Target, energy transducer TonB from Thiomicrorhabdus indica: MSSQKMVQKTKPLKPKYSAKQVMSAEQAYLSELRRQIMRYAQDSYPRRAKRRHWEGEVVVSFVLNRDGTISNVTLVNSSQREILDKAALSIFTEQMKKRFKAFPPEIQRQNWNISVPVNYHLR

Starting minibinder: DRRRRRRLRRRFRRLRRAFRRALRRARRNPRANGEELREVYMLILDVLEELGGEEDEEYRRRKGEYSDRFAYFLLFGGIYQRRRRRRR

Computed backbone of the complex, before any changes:
Amino acid sequence: MSSQKMVQKTKPLKPKYSAKQVMSAEQAYLSELRRQIMRYAQDSYPRRAKRRHWEGEVVVSFVLNRDGTISNVTLVNSSQREILDKAALSIFTEQMKKRFKAFPPEIQRQNWNISVPVNYHLR
Amino acid sequence: DRRRRRRLRRRFRRLRRAFRRALRRARRNPRANGEELREVYMLILDVLEELGGEEDEEYRRRKGEYSDRFAYFLLFGGIYQRRRRRRR
Repeated sequence: MSSQKMVQKTKPLKPKYSAKQVMSAEQAYLSELRRQIMRYAQDSYPRRAKRRHWEGEVVVSFVLNRDGTISNVTLVNSSQREILDKAALSIFTEQMKKRFKAFPPEIQRQNWNISVPVNYHLR
Repeated sequence: DRRRRRRLRRRFRRLRRAFRRALRRARRNPRANGEELREVYMLILDVLEELGGEEDEEYRRRKGEYSDRFAYFLLFGGIYQRRRRRRR
């Protein structure tokens, strides 16, 4: 024990939030994010791609920051159709304008690396 | 207490395996298996808090890894473009 200045080292049980509180906040936050993404994705399927019956999955990755901003929107897996890939990216860059809501206090990390599969299929 | 930490690390290793299995099952059938995954995730968070919590960078990083996987599970269903009417 170096000095008295341990700044709360004895591992008592003073986590600010219980695991249940943390998990519940994460679930609520991500569920709301998912709902917003789904809303924009429904309108993102390009008309030209629909006419040509082009289908596929696009995986988009991005960073959610504590203040609610979104950065580093990148394509992780291509659908092999550029028009679908661009449509999926535009959900985050154009529709959401790289913004969502700030983390609630139970989410103590500063940023969160998120990957989202966006599926385009006609049936 | 070294003995306590050894028990916690052993418990964490078991929970890690259980999480991997629960995640696979939940991805196949989220309705049937999602609750199991949530329970295992909470137990992992508890054990990591006991081992180090937010003050310990190693355990903070490990918490982040599981939070990322849990986030992917919540978003795994993907975003689908679907027809409104389907079956006749």

All structures and binding outcomes here were computed, not measured.

## Variant 1

Binder Ser67 to Asn with Leu75 to Tyr sharply weakened predicted affinity, and no reliable pose emerged. Both sit in helix 3, where Ser67 had hydrogen-bonded to target Glu26 and Leu75 had rested against target Arg34 and Ile114. Either larger side chain may have crowded its site.

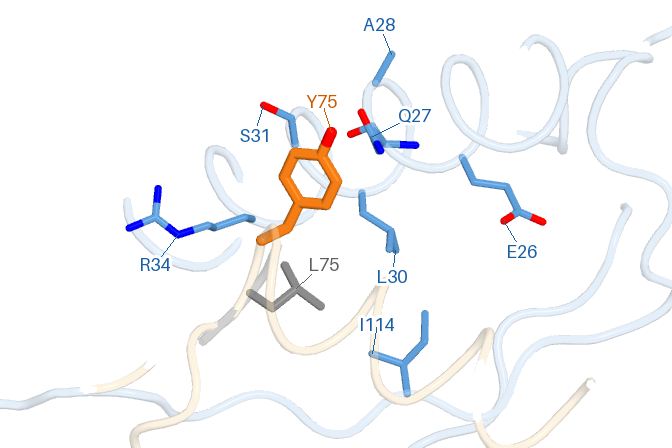
Leu75 to Tyr near target Leu30, Arg34 and Ile114, with the old side chain gray, the new one orange and target residues blue. In every panel, a dashed line is a polar contact in that particular model; the text follows the consensus of the predictions, so the two can differ.

## Variant 2

Modeling suggested that, with Tyr41 to Arg and Glu50 to Gln in helix 2, the binder lost much of its affinity. Its placement became uncertain. Tyr41 had lain against target Met23 and hydrogen-bonded to Glu26, while Glu50 only grazed target Lys11, so losing the ring seemed the likelier cause.

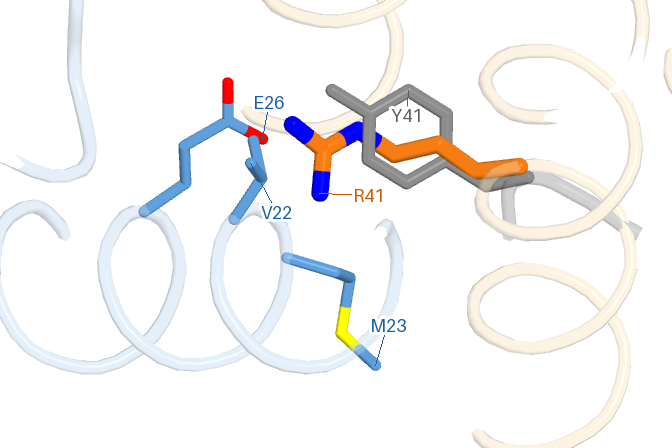
Tyr41 to Arg, overlaid on the earlier pose, with target Val22, Met23 and Glu26.

## Variant 3

Introduced into the working design, Asp68 to Pro and Leu75 to Ile produced a large predicted loss in binding, with no dependable pose. Asp68 had formed a salt bridge with target Arg109 and a hydrogen bond with Trp112. Proline can make neither and tends to break helices, which may have outweighed the milder isoleucine replacement.

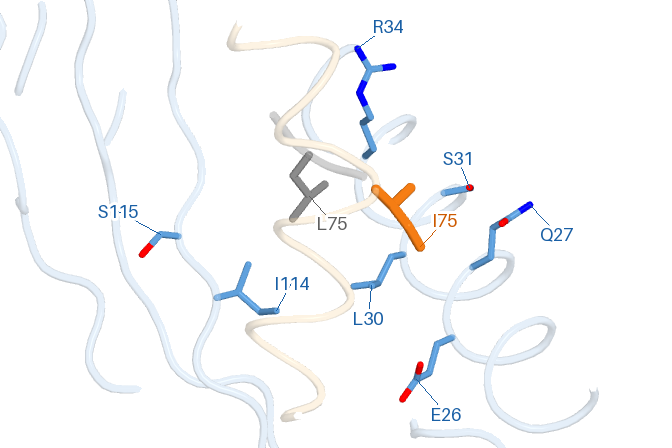
Leu75 to Ile, overlaid on the earlier pose, near target Leu30, Arg34 and Ile114.

## Variant 4

In terms of predicted binding, Ala71 to Asn with Gln81 to Pro was a long step backward. The complex could not be modeled with confidence. Ala71 had nestled against target Leu30 and Trp112, a nonpolar spot probably ill suited to an amide; loop residue Gln81 had no lasting contact.

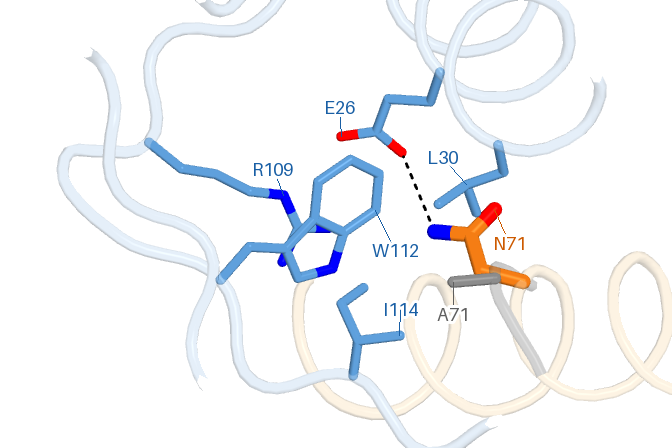
Ala71 to Asn near target Leu30 and Trp112.

## Variant 5

Binder Asp1 to Ser with Gly64 to Asn improved predicted affinity, and both were carried forward. Position 1 had no steady target contact before or after. In helix 3, Asn64 settled against target Arg109, which glycine had only brushed, and the pose shifted. That fuller contact plausibly helped, though neither replacement was tested alone.

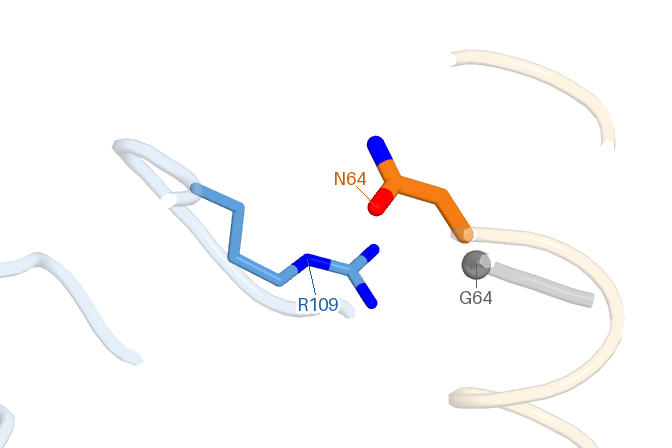
Gly64 to Asn beside target Arg109.

## Variant 6

With Gly53 to Trp and Leu75 to Tyr, the binder was predicted to lose considerable affinity. Loop residue Trp53 newly reached target Ala19 and Val22, but in the shifted pose binder Leu45 lost Val22. Tyr75 met only target Leu30, whereas leucine had spanned Arg34, Ile114 and Val116. The bulky rings apparently displaced better contacts than they made.

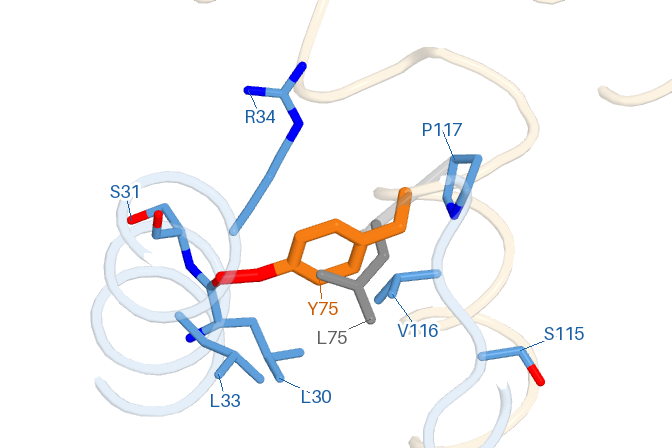
Leu75 to Tyr near target Leu30, Arg34 and Val116.

## Variant 7

In the working design, Leu45 to Ala and Leu75 to Val caused a steep drop in predicted binding and left no trustworthy pose. Leu45 of helix 2 had covered target Ala19 and Val22. Shortening both leucines probably left gaps at two separate nonpolar patches.

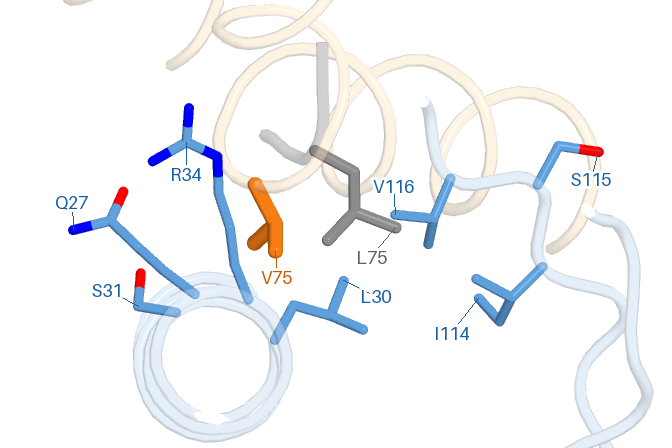
Leu75 to Val, overlaid on the earlier pose, near target Arg34, Ile114 and Val116.

## Variant 8

For predicted binding, Met42 to His with Glu49 to Arg, both in helix 2, was a major setback. Met42 had stretched across target Ala19, Lys20 and Met23; histidine missed Lys20. Arg49 touched target Pro15 but gave up glutamate's salt bridge to Lys16, where a positive charge would likely be unwelcome. The pose moved, and binder Phe70 lost target Met23.

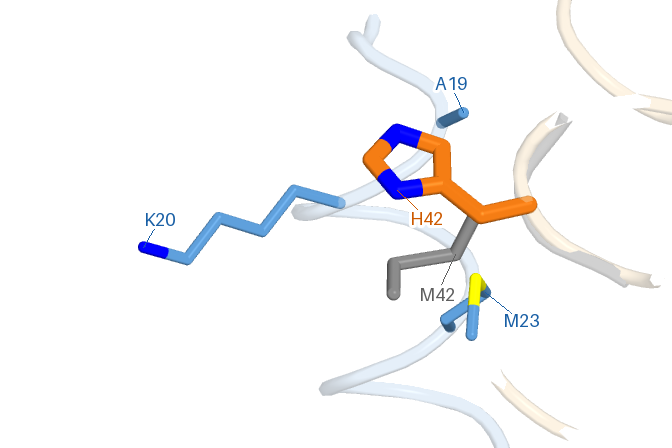
Met42 to His with target Ala19, Lys20 and Met23.

## Variant 9

The loop replacements Gly53 to His and Phe76 to Gly weakened predicted affinity. Phe76 had lain over target strand residues Val59, Ser115, Val116 and Pro117. In the shifted pose, Gly76 merely skimmed target Arg34 and Pro117, and His53 hardly reached Pro15. Uncovering the strand surface was the likely cost.

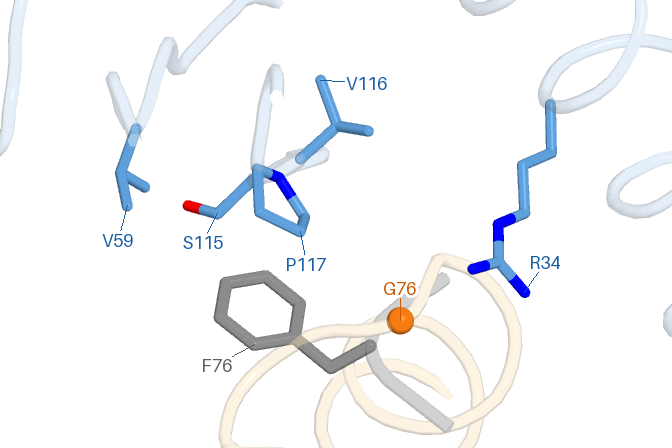
Phe76 to Gly near target Val59, Ser115, Val116 and Pro117.

## Variant 10

Modeling indicated that, upon Ala71 to Pro and Phe76 to Leu, the binder lost affinity heavily. No convincing pose remained. Proline may have distorted helix 3 where alanine had met target Trp112, so leucine's fit on the strand could not be judged separately.

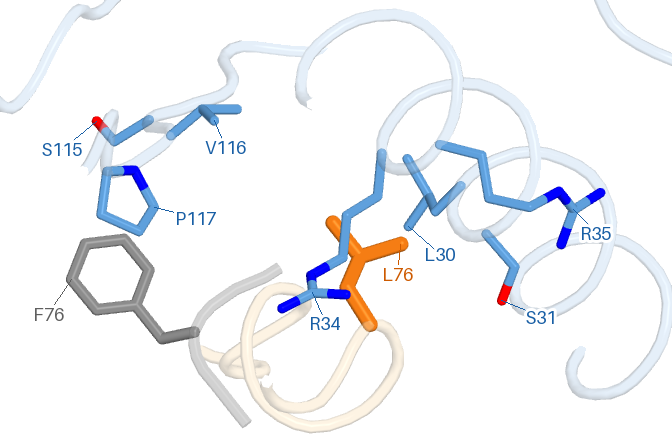
Phe76 to Leu, overlaid on the earlier pose, near target Ser115, Val116 and Pro117.

## Variant 11

Introduced together, Asp46 to Glu and Leu74 to Phe produced a large computed loss in binding. Glu46 of helix 2 drew closer to target Ala19, while position 74 of helix 3 traded target Gln27 for Ser31 and kept Leu30. Binder Tyr41, Leu45 and Phe70 each lost a contact, suggesting that the added bulk unsettled both helices.

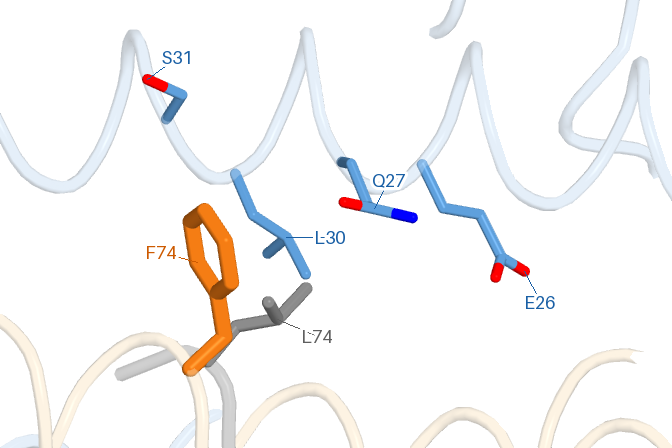
Leu74 to Phe with target Gln27, Leu30 and Ser31.

## Variant 12

In predicted binding, Met42 to Phe with Ile79 to Lys was a step backward. Phe42 kept methionine's three target partners, but the pose shifted and binder Leu45 left target Val22. Loop residue Lys79 lost isoleucine's contact with target Pro117. The rigid ring may have fitted less easily than flexible methionine, although the lysine could also have contributed.

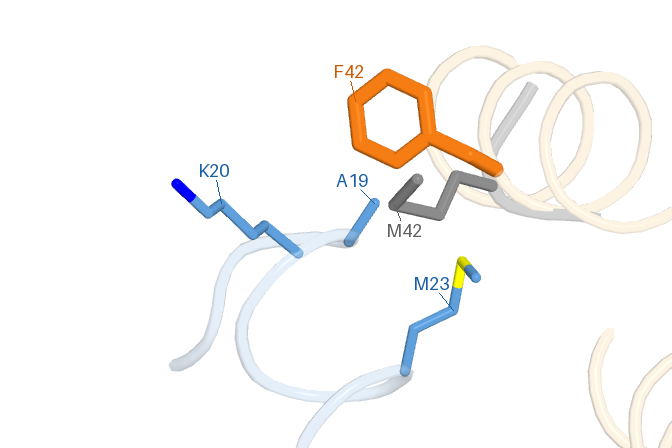
Met42 to Phe with target Ala19, Lys20 and Met23.

## Variant 13

Binder Ser67 to Pro with Leu75 to Asp greatly weakened predicted affinity and gave no credible pose. Proline removed the hydroxyl that had bonded to target Glu26 and probably strained helix 3. Aspartate brought a charge to a site bordered by the target's nonpolar Ile114 and Val116.

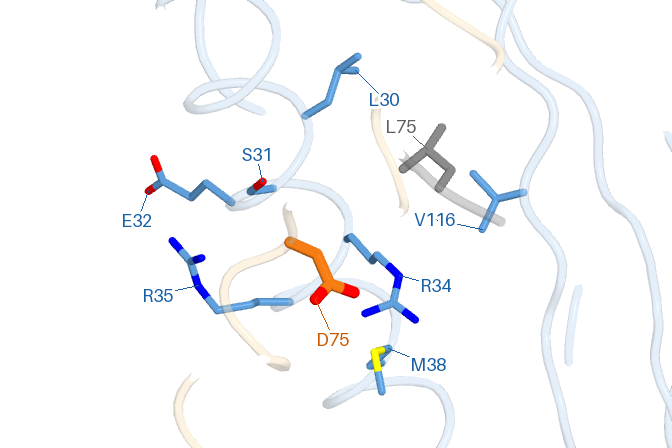
Leu75 to Asp, overlaid on the earlier pose, near target Leu30, Arg34 and Val116.

## Variant 14

Modeling suggested that, with Leu45 to Arg and Leu74 to Asn, the binder lost much of its affinity. Arg45 still lay against target Ala19 and Val22, but carried a charge onto that nonpolar patch. Asn74 only grazed target Gln27 and Leu30, which leucine had covered. Both replacements likely weakened hydrophobic packing.

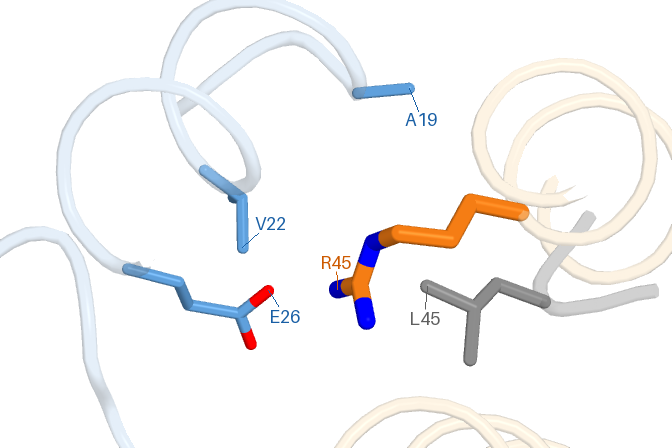
Leu45 to Arg with target Ala19, Val22 and Glu26.

## Variant 15

Placed in the working design, Met42 to Lys and Lys63 to Tyr produced a large predicted loss in binding. Lys42 kept only target Met23, perhaps repelled by Lys20. Tyr63 of helix 3 gained target Val22, Glu26 and Arg109, hydrogen-bonding to Glu26, while binder Ser67 switched its bond from Glu26 to Arg109 as the pose moved. These new contacts evidently did not compensate.

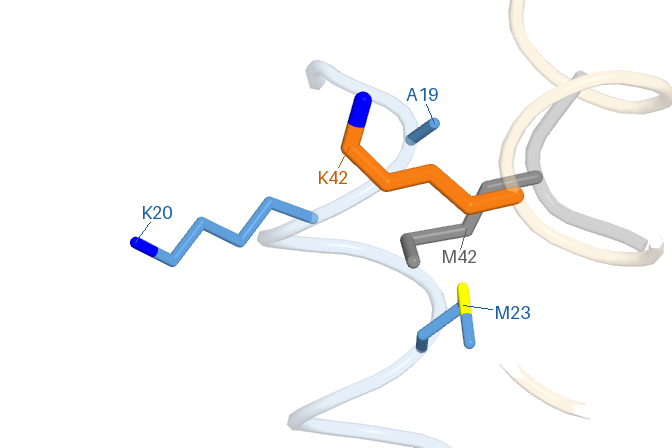
Met42 to Lys with target Ala19, Lys20 and Met23.

## Variant 16

In terms of predicted binding, Gly53 to Ala with Phe76 to His was an improvement, and both joined the working design. Ala53, like glycine, had no steady target contact. His76 lost target Val59 but stayed against Ser115, Val116 and Pro117, adding hydrogen bonds to Ser115, including its backbone. A ring able to both pack and hydrogen-bond plausibly suited this strand, though an alanine contribution was not excluded.

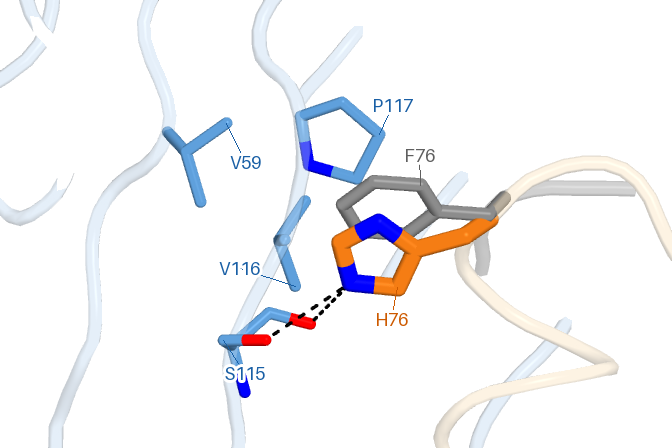
Phe76 to His with target Val59, Ser115, Val116 and Pro117.

## Variant 17

Leu37 to Phe in helix 2, with Gly52 to Lys in the following loop, severely weakened predicted affinity. Neither position held a steady target contact before or after, and binder Glu49 even gained target Pro15. The contacts did not explain this result.

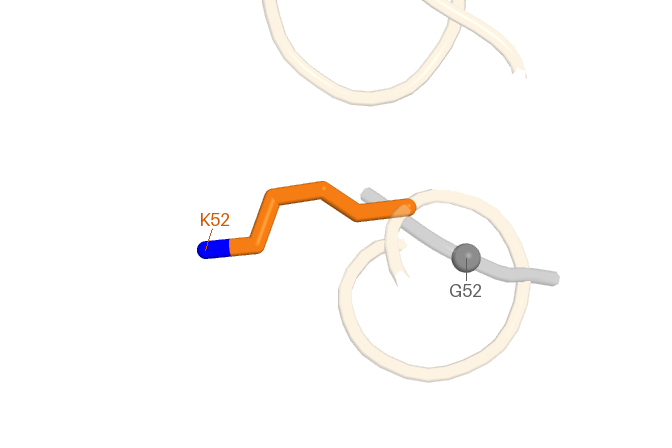
Gly52 to Lys, with no target residue close enough to be drawn.

## Variant 18

With Leu45 to Phe and Glu54 to Met, the binder's modeled affinity fell steeply. Phe45 kept target Ala19 and Val22, while loop residue Met54 lost glutamate's faint contacts with target Leu13, Lys14 and Lys16. An oversized ring or lost attraction to the lysines might have been responsible, but the contacts changed too little to say.

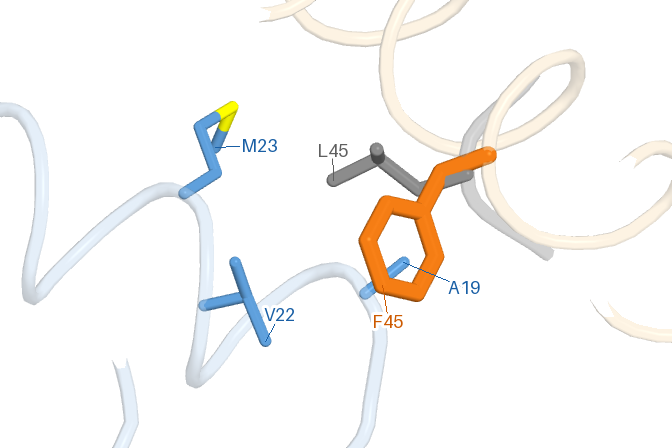
Leu45 to Phe with target Ala19, Val22 and Met23.

## Variant 19

Introduced into the working design, Gly78 to Asp and Ile79 to Lys produced essentially no net change in predicted binding and were not kept. Asp78 formed a salt bridge with target Arg34, where glycine had no steady contact. Lys79 paired with target Glu57 but gave up isoleucine's packing against Ser31 and Arg34. The gains and losses in this loop may have canceled.

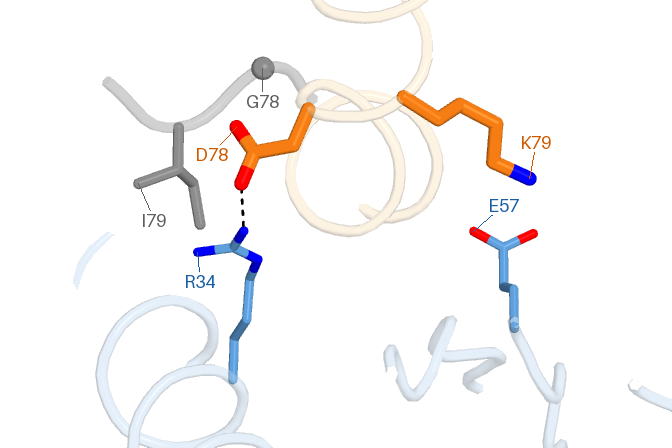
Gly78 to Asp and Ile79 to Lys with target Arg34 and Glu57, the old binder overlaid on the new pose.

## The final design

The best design was variant 16, carrying Asp1 to Ser, Gly53 to Ala, Gly64 to Asn and Phe76 to His. Its interface was modeled with confidence, and its predicted binding was far better than the starting design's.

Final sequence: SRRRRRRLRRRFRRLRRAFRRALRRARRNPRANGEELREVYMLILDVLEELGAEEDEEYRRRKNEYSDRFAYFLLHGGIYQRRRRRRR

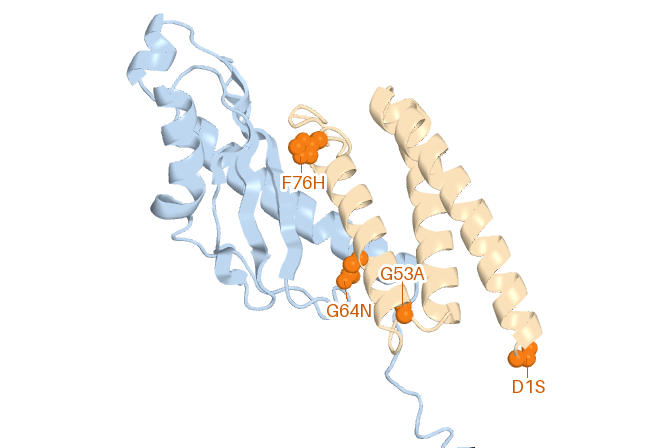
The final complex, with the target pale blue, the binder pale orange and side chains that differ from the start as orange spheres.

## What the predictions favored

Because replacements came in pairs, preferences at single positions remained inferences.

Along binder helix 2, the predictions favored flexible or medium-sized nonpolar side chains: Met42 over target Ala19, Lys20 and Met23, and Leu45 over Ala19 and Val22. Tyr41 supplied a ring against target Met23 and a hydroxyl for Glu26. Arg38, never varied, hydrogen-bonded to target Gln27.

In helix 3, they favored compact polar residues at one end: Asn64 against target Arg109, Ser67 bonded to Glu26, and acidic Asp68 engaging Arg109 and Trp112. Nonpolar residues followed, with Phe70 (also never varied) on target Met23, small Ala71 on Trp112, Leu74 on Gln27, and Leu75 among Leu30, Ile114 and Val116. In the next loop, they favored a hydrogen-bonding ring, His76, at target Ser115. Ile79 covered target Ser31 and Arg34, although a charged pair at binder positions 78 and 79 did about as well.

The predictions disfavored variants with proline in helix 3, with charge or extra bulk at binder positions 42 and 45, with Leu74 or Leu75 replaced, or with no side chain at 76. Added contacts brought no predicted benefit when the existing packing was disturbed.